The target was a YbaK/aminoacyl-tRNA synthetase-associated domain-containing protein.

Target sequence: MNTQDLYENNIKLLKSLNVQFKECTSEPVLSYETAEKVRKEFGLTGTESKSLFLKAKDGKYYMFVSVEGKRADFEKIKDKLGVKISVASQEELKSQTGCEPYCAIPFGYPKEITILIDPEIYNQQKFIFSPGPTEKTIEIAGKDVEIIFSALPNNKIRL

Starting minibinder sequence: MTLDELLKELEKATSPEEEIEIAKEMIKEAKGIEELEQFILQNASSPMEARIFRAALKKVLEEEQ

Predicted complex (target, then binder):
Amino acid sequence: MNTQDLYENNIKLLKSLNVQFKECTSEPVLSYETAEKVRKEFGLTGTESKSLFLKAKDGKYYMFVSVEGKRADFEKIKDKLGVKISVASQEELKSQTGCEPYCAIPFGYPKEITILIDPEIYNQQKFIFSPGPTEKTIEIAGKDVEIIFSALPNNKIRL
Amino acid sequence: MTLDELLKELEKATSPEEEIEIAKEMIKEAKGIEELEQFILQNASSPMEARIFRAALKKVLEEEQ
């Protein structure tokens, strides 16, 4: 699985669920100047997703999915899972999910990855996320976030 | 400055040159590149902020070559 596959999985899922989405194409977002330009050009007002790829001591992989400004609470996650976790390497991110380094995404990766959901993702007016490529940004209505996550084949653990 | 304070300064950067200078200070404060990457991945406000830092870090490391 590679970044293009992740993108196609995201778009296919959104279309199959009849979720309306704004798809923005830009130069790769690698500076604050570029990020601001994209938000202005496309009128983006949503809350950005935050995804963090984790490895448990027993060798299982998890994707923590939350919103901008929130940190993963490793103690809470350890208590919930019953096992110590750490940030997976960026090589592991790529090999296990197809995401490029620093480009963890909220969904579209293999079902073997369990998703740790911060329920705050369900409280947003609009939700912004990457479908994989750094040239692509997607914005959806907040009401559709639960529709998407409910349809995912991945195991989900609510934090 | 702590890494937390430097990360907040990075969010206020108005140019790529400022991003690079702040990244240099973060490298000095961290015990190593791996620690710094873990810190950024855990503490960045968004994935976009983490990628911005990675781009600045990469430029700093290339310039030191």

All structures and binding effects below were computed, not measured, and should be read as predictions.

The first step changed the binder from E to R at position 37 and I to R at position 52. E37, in helix 3, had rested on target Y102, and I52, in helix 4, on target L30, S31 and Y32. Under these replacements, predicted affinity went down, and the starting sequence remained the working design. The variant could not be placed reliably. A charged arginine may have suited the largely nonpolar patch around position 52 poorly, but either replacement could have been responsible.

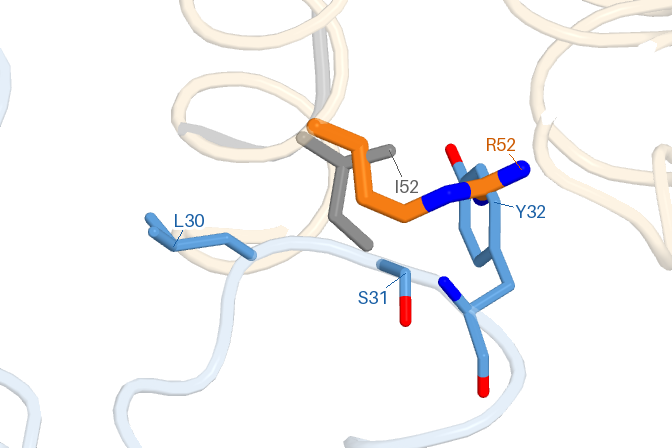
I to R at position 52, laid onto the earlier pose beside target L30, S31 and Y32, with the old side chain gray, the new one orange and target residues blue. Throughout, dashed lines are the polar contacts of just the one model drawn; only those that persist from model to model count as bonds in the text.

Next came Q to E at position 42 and A to L at position 44. Q42, in helix 3, had packed against target F74 and V87, and both it and the loop residue A44 had backbone hydrogen bonds to target K50. The predicted outcome was a loss of binding, and the pair was dropped. The pose was too uncertain to interpret, though charge beside nonpolar residues and extra bulk in the loop were both plausible costs.

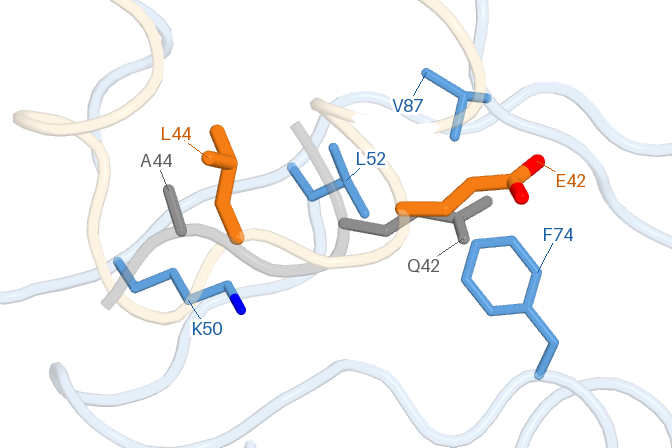
Q to E at position 42 and A to L at position 44, with target K50, L52, F74 and V87.

The third step was L to F at position 10, in helix 1, where leucine had only grazed target Y32. Set against the working design, this variant was predicted to be a much stronger binder, and it took over. F10 packed against Y32, probably because its broad ring reached a surface that leucine could not cover. The gain came even though binder E49 moved near the like-charged target E68 and binder E37 left target Y102.

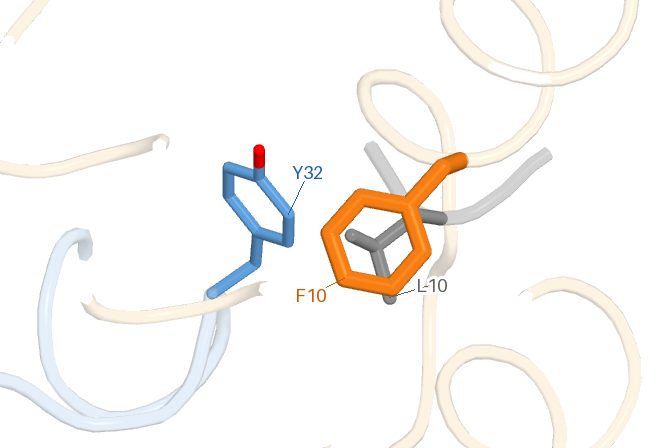
L to F at position 10, with target Y32.

D to P at position 4 was then paired with N to H at position 43. D4, in helix 1, had formed a salt bridge with target R71, and N43, in helix 3, had lain against the same arginine. According to the structural model, the pair decreased binding, so it was not kept. P4 had no consistent target contact, H43 only brushed target K50, and binder Q42 left target V87. Giving up both contacts with R71 may have caused the loss.

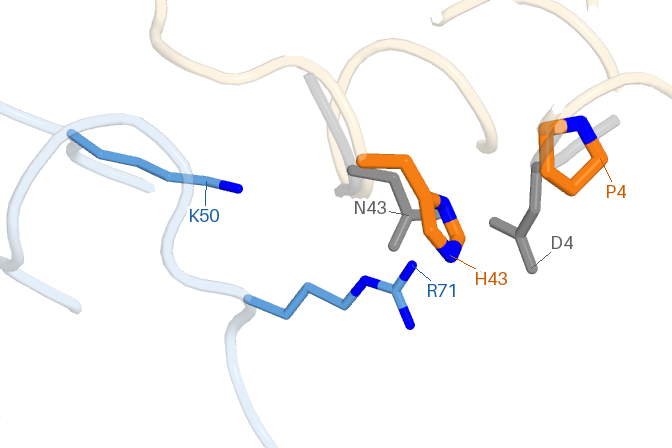
D to P at position 4 and N to H at position 43, with target K50 and R71.

The following step made S to N at position 46, in the loop, and P to D at position 47, at the start of helix 4. S46 had touched target E48, and P47 target K50. This variant was predicted to bind far more tightly and became the working design, with F10 retained.

N46 lay against target E48 and E68. D47 packed along the target strand from S49 to S51, hydrogen-bonding to both serines and to the backbone of S51, and pairing its own backbone with that of S49. Unlike proline, aspartate has a backbone NH to donate and a carboxylate to accept hydrogen bonds, which probably suited this polar strand, although the replacements were not tested apart. Binder E37 and I40 also settled onto target Y102, while the salt bridge from binder D4 disappeared.

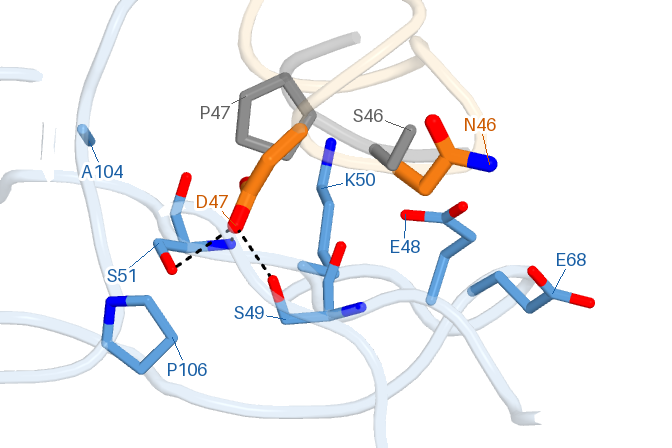
S to N at position 46 and P to D at position 47, with target E48 through S51 and E68.

In helix 3, E to G at position 37 was combined with L to M at position 41. Both original residues had packed against target Q90 and Y102, and the backbone of L41 had hydrogen-bonded to target K50. Given these replacements, the model expected essentially unaltered binding, and the working design stayed. G37 made little contact, while M41 kept Y102 and the backbone bond. Binder L57 also reached Y102, perhaps offsetting the missing glutamate side chain.

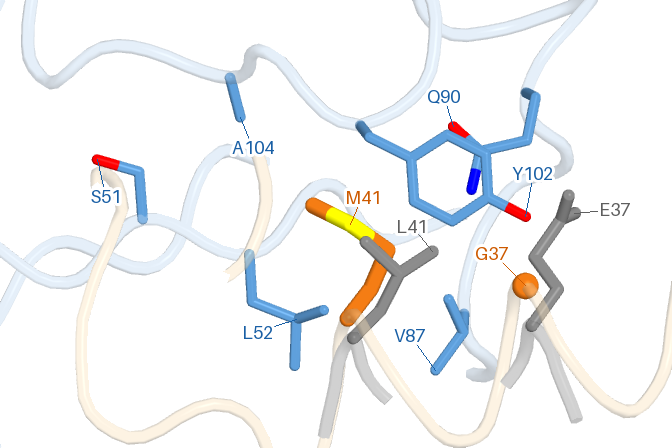
E to G at position 37 and L to M at position 41, with target residues including Q90 and Y102.

The next replacements were A to V at position 44 and E to P at position 49. A44 had bonded through its backbone to target K50, and E49, in helix 4, had leaned on target Y32. Under this pair, predicted affinity fell sharply, and it was discarded. No dependable pose emerged. Branched valine may have crowded the loop, or proline may have distorted the helix.

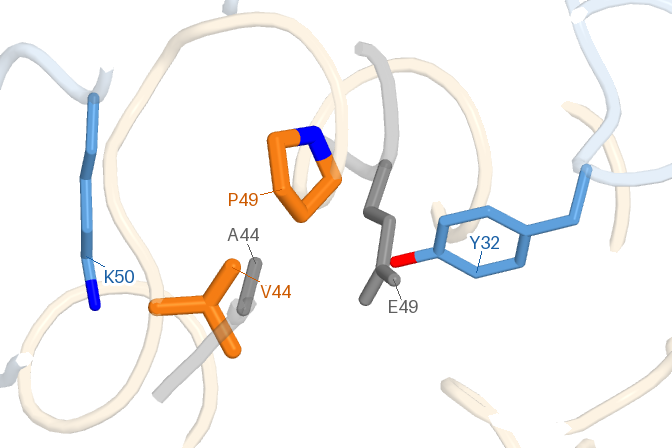
A to V at position 44 and E to P at position 49, with target Y32 and K50.

Q to W at position 42 followed, together with R to I at position 51. Q42 had contacted target F74 and V87. R51, in helix 4, had packed against target C103 and hydrogen-bonded to target S130 and the backbones of C103 and G132. The computed outcome was a loss of binding, so neither was adopted. W42 spread over target L52, R71, A72 and F74, and I51 touched target C103 and T134. Isoleucine's side chain cannot make hydrogen bonds, a likely cost, though the bulky tryptophan could also have contributed.

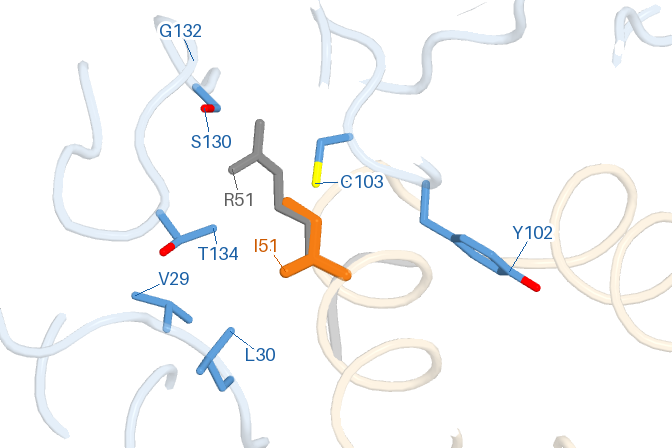
R to I at position 51, with target residues including C103, S130, G132 and T134.

Another step took E to H at position 11, in helix 1, and N to D at position 46. E11 had scarcely reached target Y32, and N46 had lain against target E48 and E68. The variant was modelled as about equivalent to the working design and did not replace it. H11 hydrogen-bonded to Y32, while D46 put a negative charge beside both glutamates. The two effects may have cancelled, or both may have been small.

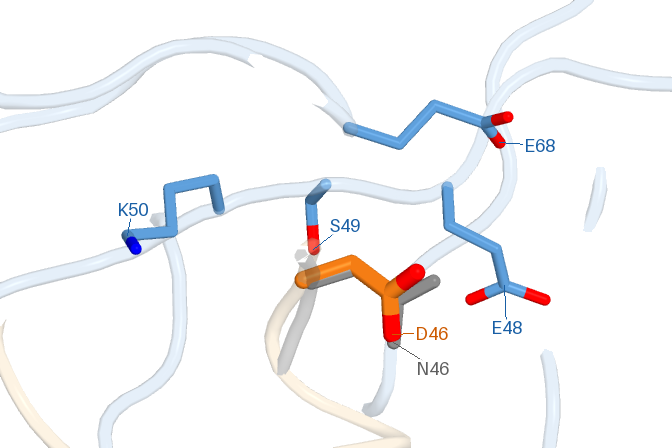
N to D at position 46, with target E48, S49, K50 and E68.

Q to K at position 38 was tried alone. This helix 3 glutamine had rested against target V87. According to the structural model, the replacement left binding largely unaffected, and Q38 stayed. K38 hardly met V87, suggesting that this contact mattered little, although binder Q42 and N43 regained contacts with target K50 and R71, respectively.

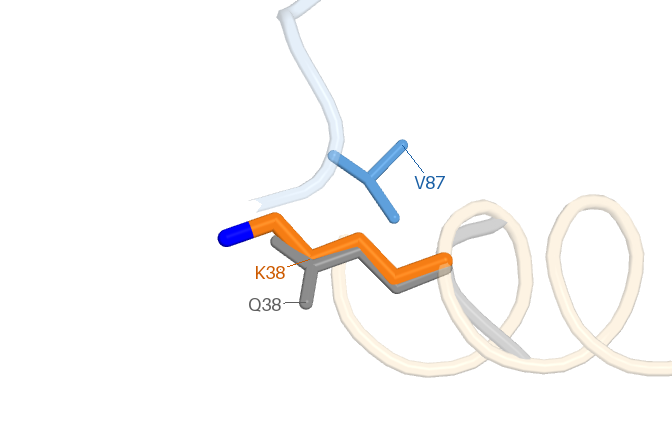
Q to K at position 38, with target V87.

Then came E to D at position 19 and E to Q at position 37. E19, in helix 2, had packed against target S31 and Y32 and hydrogen-bonded to the Y32 backbone, while E37 had contacted target Q90 and Y102. The variant was predicted to bind less tightly and was set aside. Q37 kept its contacts, but D19 only skimmed S31 and Y32, and binder R51 lost its hydrogen bonds to target C103 and S130. Aspartate was probably too short to reach the Y32 backbone, though its effect was not isolated.

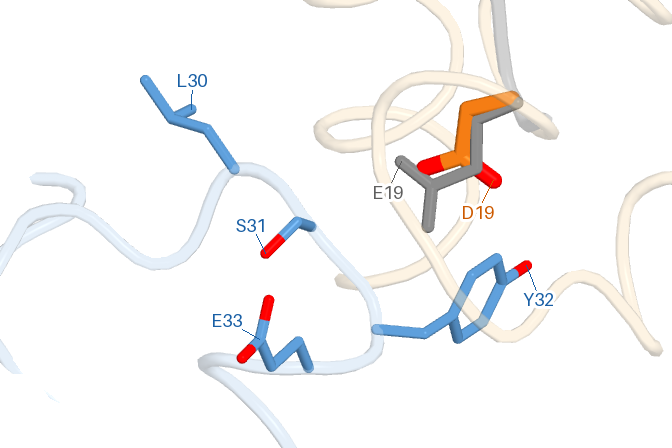
E to D at position 19, with target L30, S31, Y32 and E33.

Q to F at position 38 was next joined with R to S at position 51. Q38 had touched target V87, and R51 had bonded to target C103, S130 and G132. Given this pair, the model expected greatly diminished binding, and it was not carried forward. F38 still met V87, but S51 of the binder made only faint contacts. As with isoleucine, the loss of arginine's long reach and hydrogen bonds was the likeliest explanation.

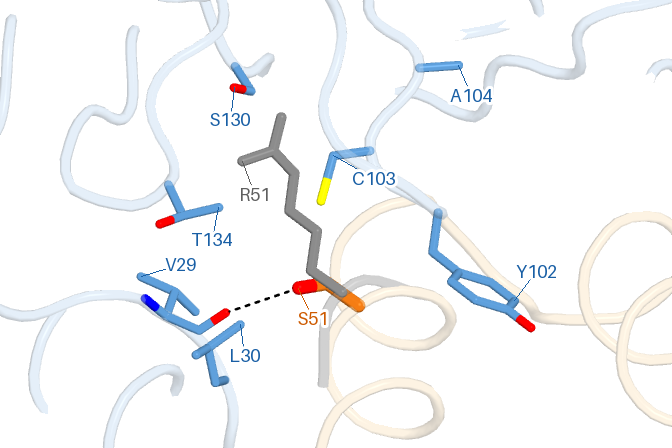
R to S at position 51, with target residues including V29, Y102, C103 and S130.

In helix 4, D to S at position 47 came with M to R at position 48. D47 had gripped target S49 through S51, and M48 had packed against target V29 and A35. Under these replacements, predicted affinity declined, and the working design was retained. S47 kept the bonds to the target backbone but lost the other hydrogen bonds and the packing. R48 formed a salt bridge with target E48 and a hydrogen bond to target T137, but sat near the positive target R39. These new bonds apparently could not cover the costs.

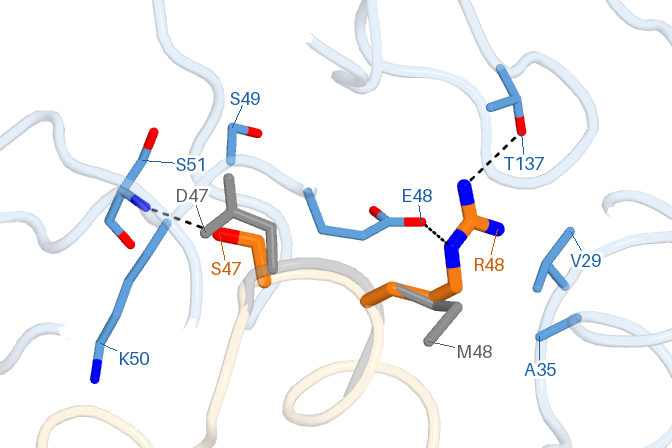
D to S at position 47 and M to R at position 48, with target V29, A35, E48 through S51 and T137.

The next step made A to G at position 44 and A to G at position 50. A44 had bonded to target K50, and A50, in helix 4, had been in slight contact with target Y102. The predicted outcome was a large loss of binding, and both alanines stayed. G50 still grazed Y102, but the backbone bonds to K50 from binder positions 41 and 44 were gone. Glycine's flexibility may have loosened the loop, the helix or both.

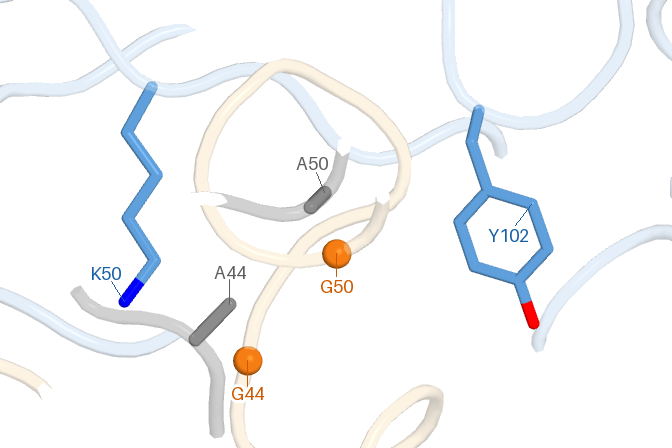
A to G at position 44 and A to G at position 50, with target K50 and Y102.

Q to L at position 42 was then tested alone, where glutamine had lain against target F74 and V87. Set against the working design, the variant was predicted to be a comparable binder and was not taken up. L42 met the same residues, suggesting that this contact needed a side chain of moderate size more than it needed an amide.

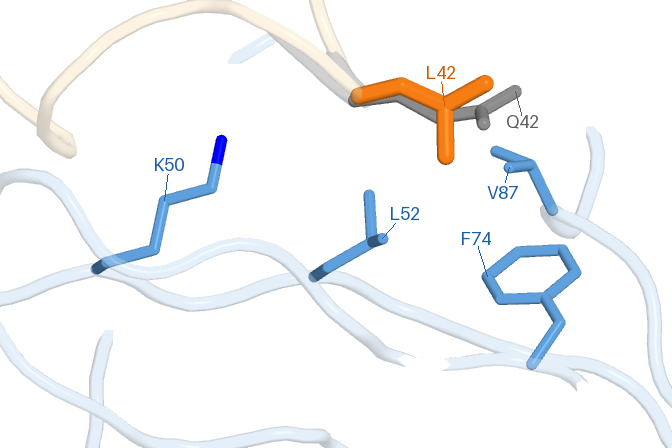
Q to L at position 42, with target K50, L52, F74 and V87.

E to M at position 19 was paired with A to E at position 44. E19 had contacted target S31 and bonded to the backbone of target Y32, and A44 had bonded to target K50. According to the structural model, the pair greatly decreased binding, so it was dropped. E44 kept its backbone bond, whereas M19 found no stable contact. Together with the aspartate variant, this suggested that position 19 needed both length and a good hydrogen-bond acceptor, although E44 may have shared the blame.

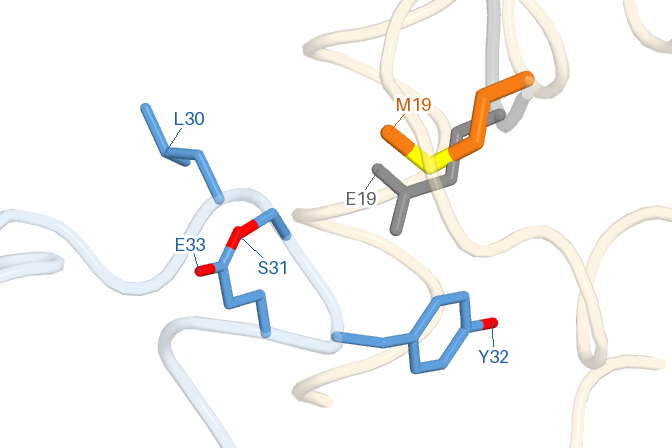
E to M at position 19, with target L30, S31, Y32 and E33.

D to E at position 47 was made by itself. D47 had packed and hydrogen-bonded along target S49 through S51. This variant was predicted to bind far less tightly, and D47 stayed. E47 held on only to target K50 and the S51 backbone, while binder E37, I40 and L41 lost contacts with target Q90, Y102 and K50, respectively. Since the charge was unchanged, the extra methylene probably spoiled a close fit.

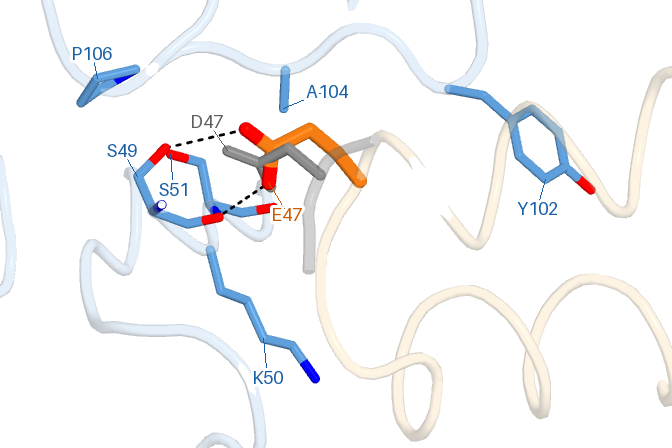
D to E at position 47, with target residues including S49, K50 and S51.

The best design overall carried L to F at position 10, S to N at position 46 and P to D at position 47. It was predicted to bind far better than the start, with a confidently modelled interface.

Final sequence: MTLDELLKEFEKATSPEEEIEIAKEMIKEAKGIEELEQFILQNASNDMEARIFRAALKKVLEEEQ

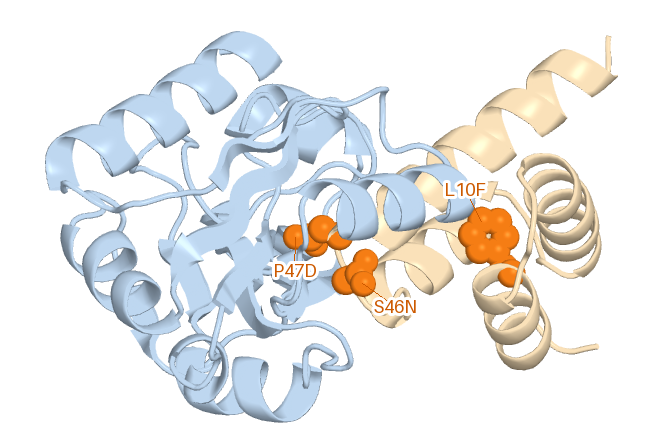
The final complex, with the target pale blue, the binder pale orange and the side chains that differ from the start as orange spheres.

The predictions favored a short carboxylate at binder position 47 against target S49 through S51, and an aromatic ring at position 10 against target Y32, a residue also contacted by binder E19, E49 and I52. With less certainty, because they were changed only in pairs, they favored glutamate at 19 for the Y32 backbone, arginine at 51 for target C103, S130 and G132, and alanine at 44 beside target K50. Binder M48 and I52 supplied nonpolar packing, and I40, L41 and R54 lay against target Y102. Positions 37, 38, 41, 42 and 46 each tolerated at least one alternative.

The clearest thing to avoid was lengthening D47. Variants that replaced A44 or R51, shortened E19 or removed its charge, put arginine at 48 or 52, or placed proline at 49 or glycine at 50 in helix 4 were also predicted to bind more weakly, though always alongside a second replacement.